Target, a Par3/HAL N-terminal domain-containing protein from Platyhelminthes (possibly a single domain of it): MKLTVCFGDTKVVVPCGSGDISVRNLAFNSLKRVRNTLPKLGPHDRVVVHSVTIARDGGILDWDDLVRDVLDDRELVLSILVDIIFVVTFQC

Starting design, a 93-residue minibinder: SIVAIVRMIARVIRGRAGNLMDRPLDRLRREAEQGRLSLEELRRELRRILDEIEREVPEEMVFDVLQDLKEAAERLKRRMRREQRRRRRGRGN

Co-folded model of the target and the binder:
Amino acid sequence: MKLTVCFGDTKVVVPCGSGDISVRNLAFNSLKRVRNTLPKLGPHDRVVVHSVTIARDGGILDWDDLVRDVLDDRELVLSILVDIIFVVTFQC
Amino acid sequence: SIVAIVRMIARVIRGRAGNLMDRPLDRLRREAEQGRLSLEELRRELRRILDEIEREVPEEMVFDVLQDLKEAAERLKRRMRREQRRRRRGRGN
């Protein structure tokens, strides 16, 4: 199976084999693929995946679920990135 | 507080990378406890620490560290908001 992961306007296709990978591994693999496509995400940009959601219905995926259990083949998912430096250094 | 943030950072990084970053993490904690660490200095030092981790550990572990930091920061933010509300209610009496 394969999935299309969207980071804003940029889409990457991620082959998942039988789908025996976690949503966490999908997030890691898709972020790795997109880094060469988004120049502002160079090695010094410290972004983290905030959430992975199903584009069709807005469902938020659990990191520990298997891709084959929660996603259909060729499904479109949304991945939202945030800057870890600002997330960690917030003020009350 | 900055001290609480630094302690959270140190706990997360040690949990994944052991003592790899102990020297810069201990320096950062000491500076925070002594009131000598601004928010901007914390941001710069955290970036340097994460850059060093990226050079020393596999990509997947870097991703795991960043995800763990996000989750821990969100938990800390909720805790600090609850404590702030309790203090305001206590003063309102």

The site on the target combined a helical face bearing Arg24, Ala27, Phe28, Leu31 and Lys32, a strand from Val47 to His50, and a largely hydrophobic helical stretch from Ile84 to Thr89. Target loops added Arg46, Trp63 and Phe90 to Cys92. The binder met this surface with helices 1, 3 and 4.

All structures and outcomes were computed rather than measured, so every effect on binding is a prediction. Each mutant altered the binder and was compared with its parent, the working design, meaning the best so far.

## Mutant 1: p.Gln67Asp and p.Asp68Glu

In helix 4, Gln67 lay against target Val48 and hydrogen-bonded to the Val49 backbone, while Asp68 grazed target Arg24. The mutant ranked worse. Asp67 lost the hydrogen bond and only brushed Val48, Glu68 found no stable partner, and binder Phe63 left target Leu31. A short, charged side chain probably suited the valine surface poorly.

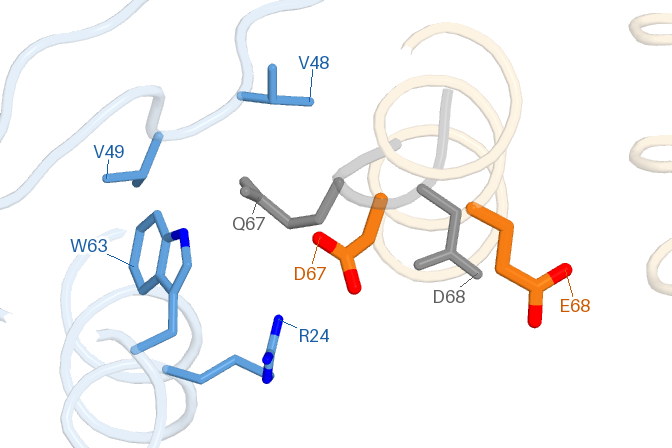
p.Gln67Asp and p.Asp68Glu, with old side chains gray, new ones orange, and target Arg24, Val48, Val49 and Trp63 blue. The close-ups each come from a single predicted structure, whose polar contacts are dashed; the description keeps to bonds found in a majority of the models.

## Mutant 2: p.Leu69Tyr and p.Lys77Glu

Further along helix 4, Leu69 rested on target Ile84 and Lys77 on target Phe90. Replacing both brought a large predicted loss. The complex could not be modelled reliably, leaving no contacts to interpret, though tyrosine may have been too bulky beside Ile84.

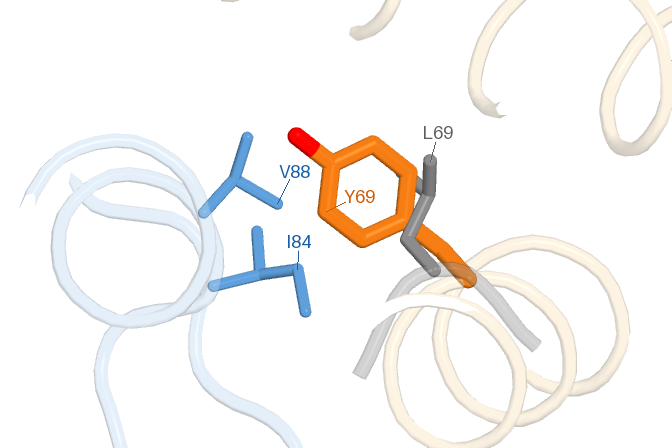
p.Leu69Tyr beside target Ile84 and Val88.

## Mutant 3: p.Asp64Leu and p.Gln67Met

Asp64 in helix 4 formed a salt bridge with target Arg24, and Gln67 held the target strand at Val48 and Val49. The modelled interaction got stronger, and both mutations entered the working design. Leu64 only skimmed Arg24, while Met67 lay against target Val48 and Trp63. A flexible nonpolar chain reaching both residues plausibly outweighed the lost polar bonds, but neither mutation was tested alone.

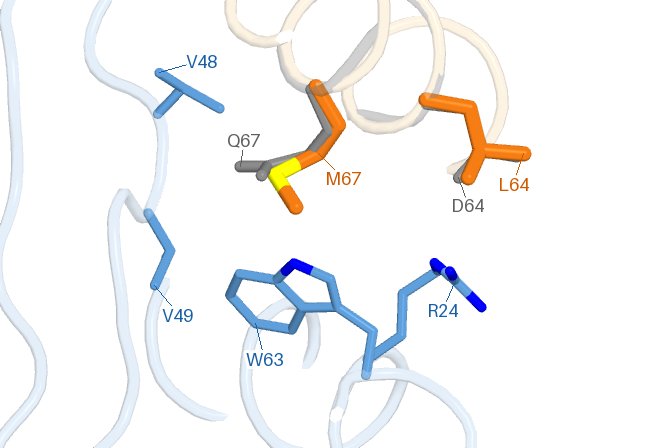
p.Gln67Met and p.Asp64Leu with target Arg24, Val48, Val49 and Trp63.

## Mutant 4: p.Arg47His and p.Glu59Met

Arg47 in helix 3 contacted target Ile85. Glu59 in helix 4 met target Phe28 and formed a salt bridge with Lys32. This pair of mutations ranked far worse. His47 still reached Ile85, but Met59 kept only a nonionic contact with Lys32, and binder Phe63 lost target Ala27. The missing charge pair was a likely contributor.

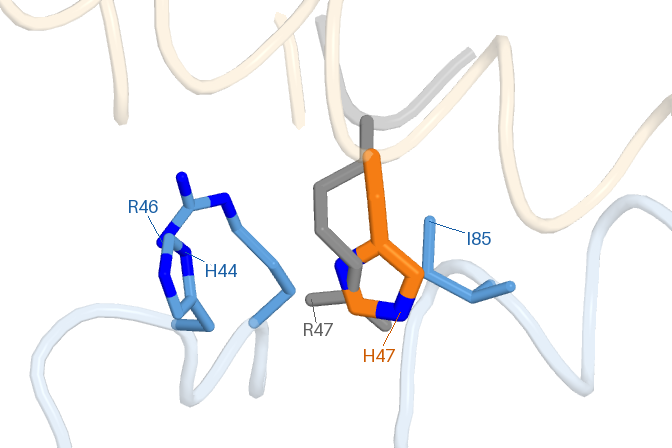
p.Arg47His near target His44, Arg46 and Ile85.

## Mutant 5: p.Arg43Tyr and p.Leu46Met

Both helix 3 residues touched target Ile85, with Arg43 also hydrogen-bonding to Thr89 and Leu46 meeting Val88. The predicted loss was large. Met46 kept the same partners, whereas Tyr43 exchanged Thr89 for target Phe90. Binder Ile5, Leu39 and Ala73 lost target Gln91, Thr89 and Val87, respectively. The interface seemed to have shifted, and new contacts from binder Arg47 and Leu50 did not compensate.

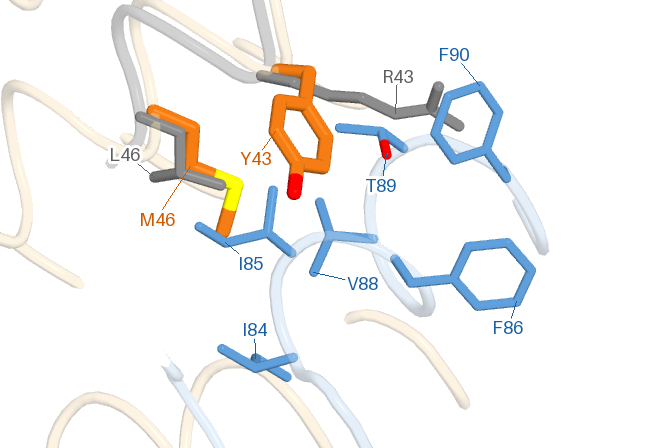
p.Arg43Tyr and p.Leu46Met with target Ile85, Val88, Thr89 and Phe90.

## Mutant 6: p.Ile5Gln

Ile5 in helix 1 sat against target Gln91 and Cys92. With this single mutation, the modelled interaction got much weaker. No dependable binding arrangement emerged. A polar amide may have disturbed hydrophobic packing at the interface or between the binder's own helices.

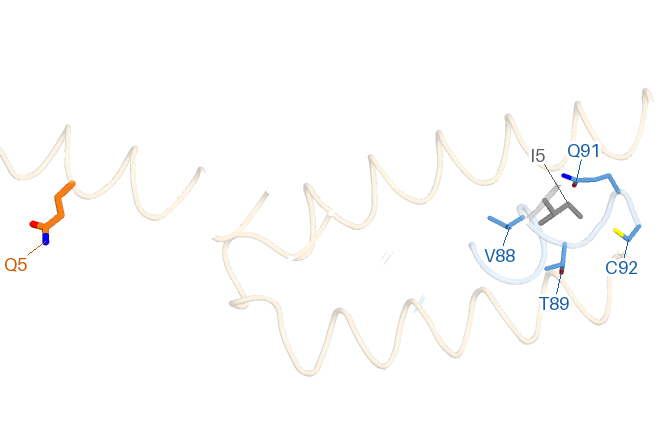
p.Ile5Gln laid onto the earlier design's pose, near target Val88, Thr89, Gln91 and Cys92.

## Mutant 7: p.Ile9Trp and p.Lys70Glu

Ile9 in helix 1 touched target Val88, and Lys70 in helix 4 lay along target Val48 and His50. The mutant ranked far worse. Its placement was uncertain, so crowding by tryptophan and the charge reversal beside the strand both remained possible causes.

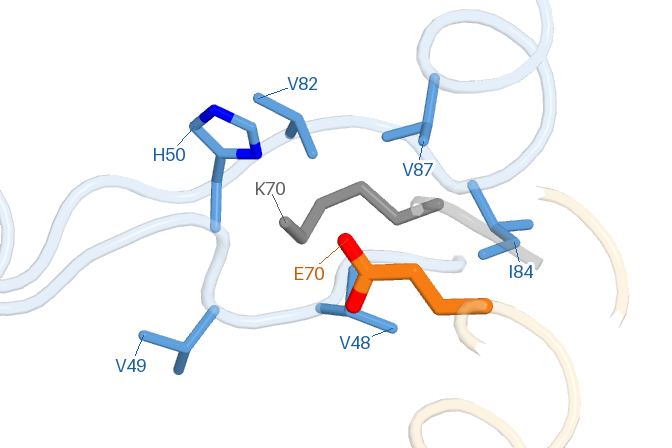
p.Lys70Glu with target Val48, Val49, His50 and Ile84.

## Mutant 8: p.Lys77Arg

In the working design, Lys77 of helix 4 made only glancing contact with target Phe90 and Gln91. The ranking was essentially unchanged, and the mutation was not kept. Arg77 hydrogen-bonded to the backbone of target Val87, and binder Arg47 to that of target His44. These bonds may have offered little over contact with water.

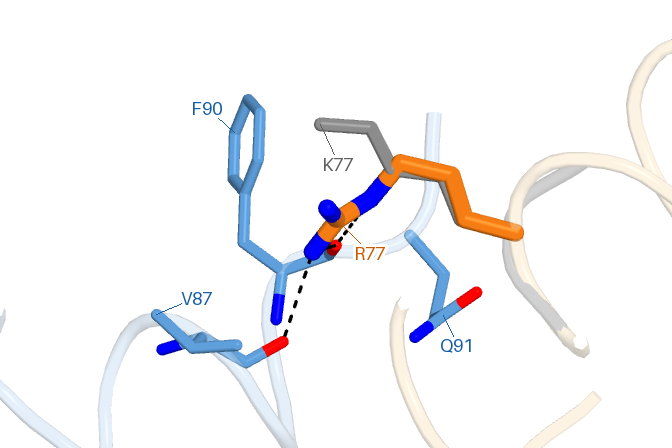
p.Lys77Arg beside target Val87, Phe90 and Gln91.

## Mutant 9: p.Phe63Tyr and p.Glu71Leu

On helix 4, Phe63 nestled among target Ala27, Phe28 and Leu31, while Glu71 just reached target Trp63. A large predicted loss followed. Tyr63 gave up Ala27, contacted target Val48 and hydrogen-bonded to the Val49 backbone. Leu71 had no lasting partner, and binder Lys70 gained target Ile84. Accommodating the hydroxyl may have drawn the ring from its hydrophobic seat, although Leu71 could have shared the blame.

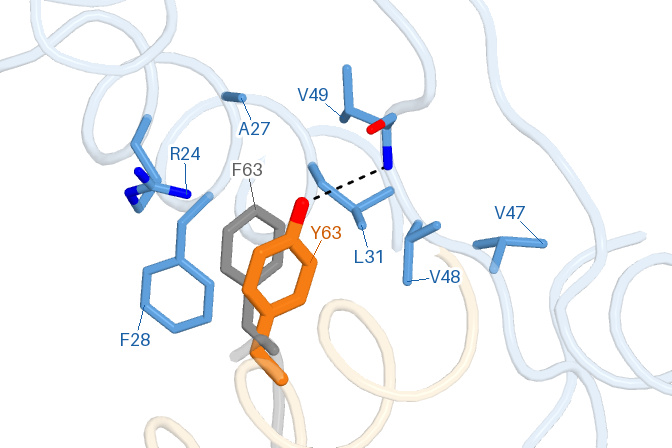
p.Phe63Tyr among target Ala27, Phe28, Leu31, Val48 and Val49.

## Mutant 10: p.Glu74Leu

Glu74 in helix 4 lightly touched target His50. The mutant ranked better and became the working design. Leu74 brushed both His50 and target Val87. Such light contacts explained little by themselves, but removing a charge beside a hydrophobic patch may have made that patch easier to bury.

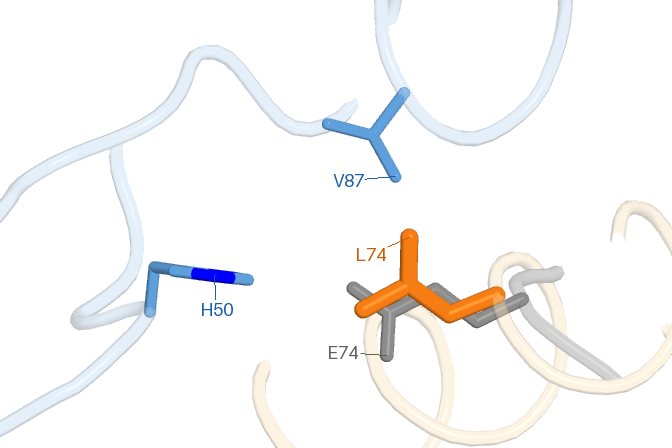
p.Glu74Leu with target His50 and Val87.

## Mutant 11: p.Ile5Gln and p.Arg48Lys

Ile5 now rested on target Gln91, while Arg48 in helix 3 had no consistent target contact. The modelled interaction weakened sharply. The binder could not be placed with confidence, and Gln5 was the likelier cause, given mutant 6.

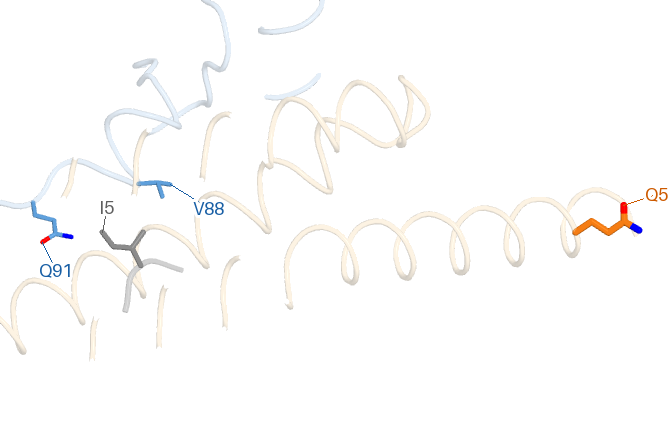
p.Ile5Gln overlaid on the earlier design's pose, with target Val88 and Gln91.

## Mutant 12: p.Ile5Gln

Here Ile5, next to target Gln91, was replaced alone in the design carrying Leu74. It again ranked far worse. The binding geometry was unresolved, showing that glutamine could cause the predicted loss without any change at binder position 48.

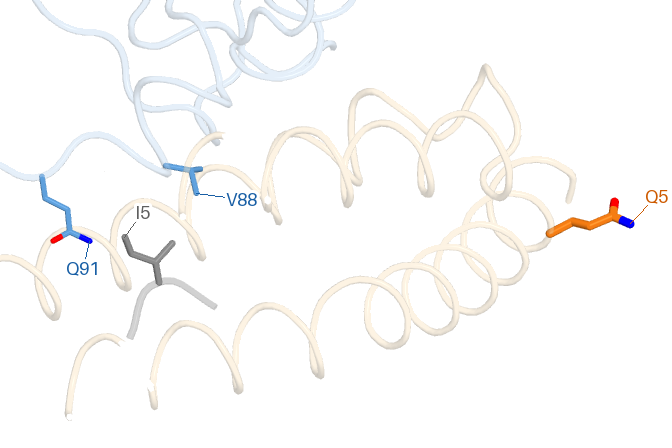
p.Ile5Gln placed on the earlier design's pose, beside target Val88 and Gln91.

## Mutant 13: p.Ile5Gln and p.Lys77Arg

Ile5 contacted target Gln91, and Lys77 grazed target Val87 and Phe90. Changing them together gave another large predicted loss. No reliable complex was obtained, so Arg77 apparently could not offset the glutamine.

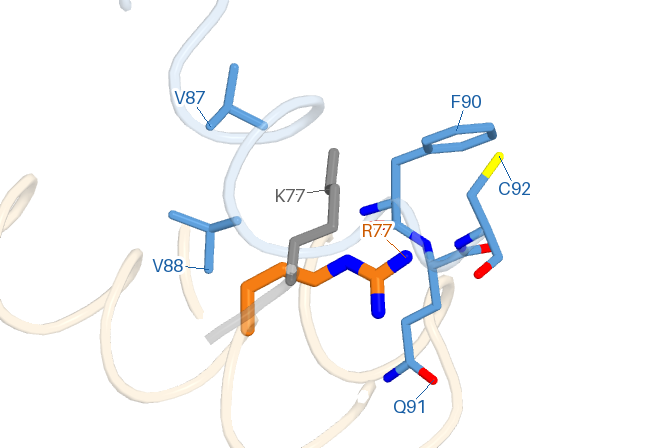
p.Lys77Arg laid onto the earlier design's pose, near target Val87, Val88, Phe90 and Gln91.

## Mutant 14: p.Lys77Arg

Lys77, loosely touching target Val87 and Phe90, was mutated with Ile5 intact. The result was about level with the working design, which stayed as it was. Arg77 settled against Phe90, suggesting that closer contact at this edge added little.

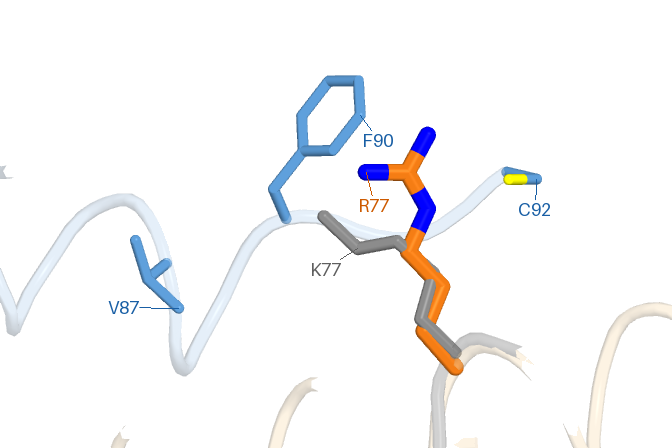
p.Lys77Arg with target Val87, Phe90 and Cys92.

## Mutant 15: p.Asp51Trp and p.Met67Trp

Asp51 in helix 3 formed a salt bridge with target Arg46, and Met67 covered target Val48, Val49 and Trp63. The modelled interaction became far weaker. Trp51 merely skimmed target His44 and Arg46. Trp67 kept Trp63 but traded the valines for target Arg24, and binder Phe63 lost target Ala27. The broken salt bridge, excess bulk at position 67, or both could have been responsible.

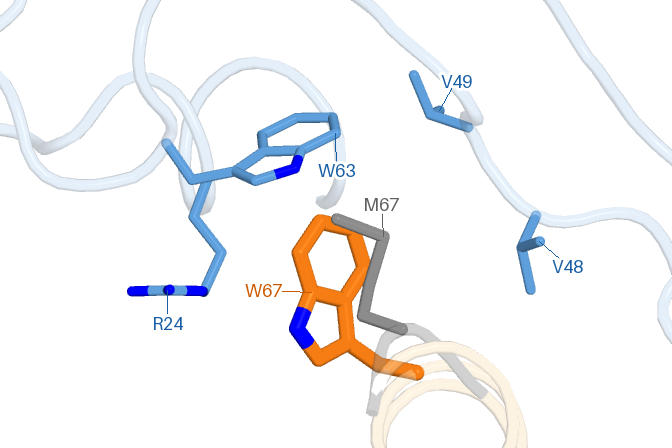
p.Met67Trp among target Arg24, Val48, Val49 and Trp63.

## Mutant 16: p.Ile5Phe and p.Leu69Ile

Ile5 met target Gln91, and Leu69 met target Ile84. This mutant ranked worse. Ile69 retained Ile84, but Phe5 moved onto target Val88, while binder Ile9 lost Val88 and binder Ala73 lost target Val87. The ring may have displaced its neighbour, though branching at position 69 could also have altered the fit.

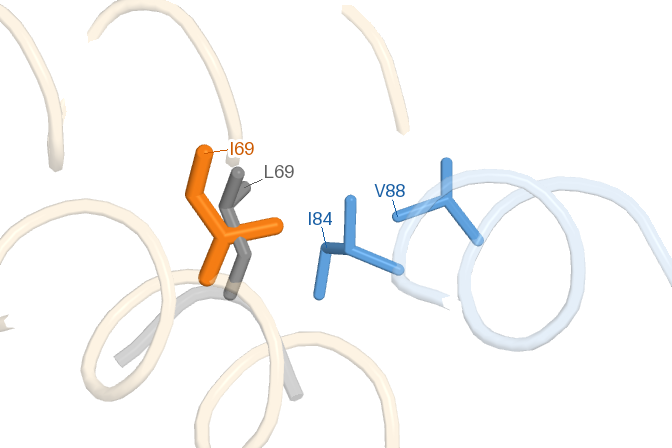
p.Leu69Ile beside target Ile84 and Val88.

## Mutant 17: p.Lys77Arg and p.Arg87Glu

Lys77 lay at the fringe of target Val87 and Phe90, and binder Arg87, late in helix 4, had no regular partner on the target. There was no appreciable predicted gain or loss, and neither mutation was kept. Arg77 brushed target Phe90, Gln91 and Cys92. Glu87 stayed out of the interface, probably explaining why the charge reversal was tolerated.

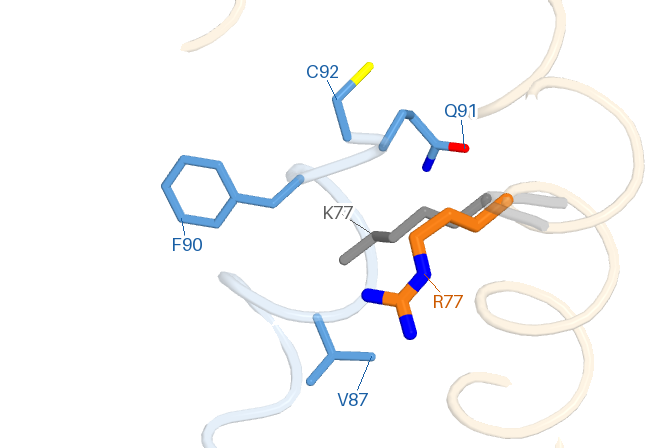
p.Lys77Arg near target Val87, Phe90, Gln91 and Cys92.

## The final design and what the predictions favored

The best design was mutant 10, carrying p.Asp64Leu, p.Gln67Met and p.Glu74Leu. It ranked far better than the start, and its interface was modelled with confidence.

Final sequence: SIVAIVRMIARVIRGRAGNLMDRPLDRLRREAEQGRLSLEELRRELRRILDEIEREVPEEMVFLVLMDLKEAALRLKRRMRREQRRRRRGRGN

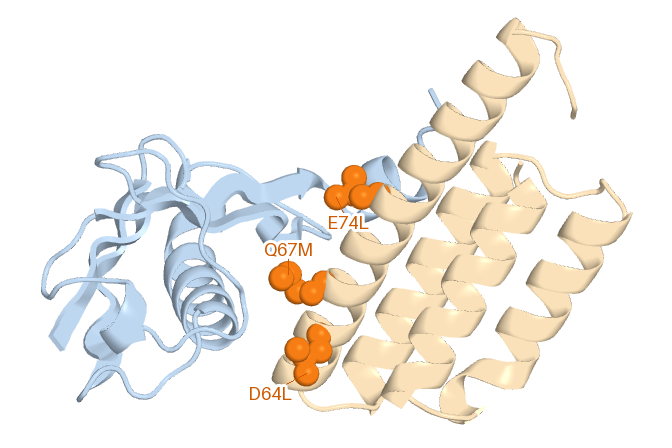
The final complex, with the target pale blue, the binder pale orange and side chains that differ from the start as orange spheres.

The predictions favored aliphatic cover for the target's Ile84 to Thr89 stretch, supplied by binder Ile9, Leu39, Leu42, Leu46, Leu69 and Ala73. Binder Phe63 provided a nonpolar ring for target Ala27, Phe28 and Leu31, while binder Leu66, Met67 and Lys70 lined the strand. Predicted gains came from moderately sized nonpolar side chains on helix 4: Leu64 with Met67, and Leu74 alone.

The favored designs also kept polar anchors: binder Asp51 and Glu54 for target Arg46, Glu59 for target Lys32, and Arg43 for target Thr89. Support for these and most packing positions came from contacts or paired mutations, leaving their individual importance uncertain.

The clearest thing to avoid was glutamine in place of binder Ile5. Mutants that introduced larger aromatics, or acids at binder positions 67 or 70, also ranked worse, always alongside a second mutation. Position 77 accepted lysine or arginine, and extra hydrogen bonds did not ensure a predicted gain. Overall, the models favored nonpolar side chains that fitted without dislodging their neighbours, with the charge pairs to target Arg46 and Lys32 intact.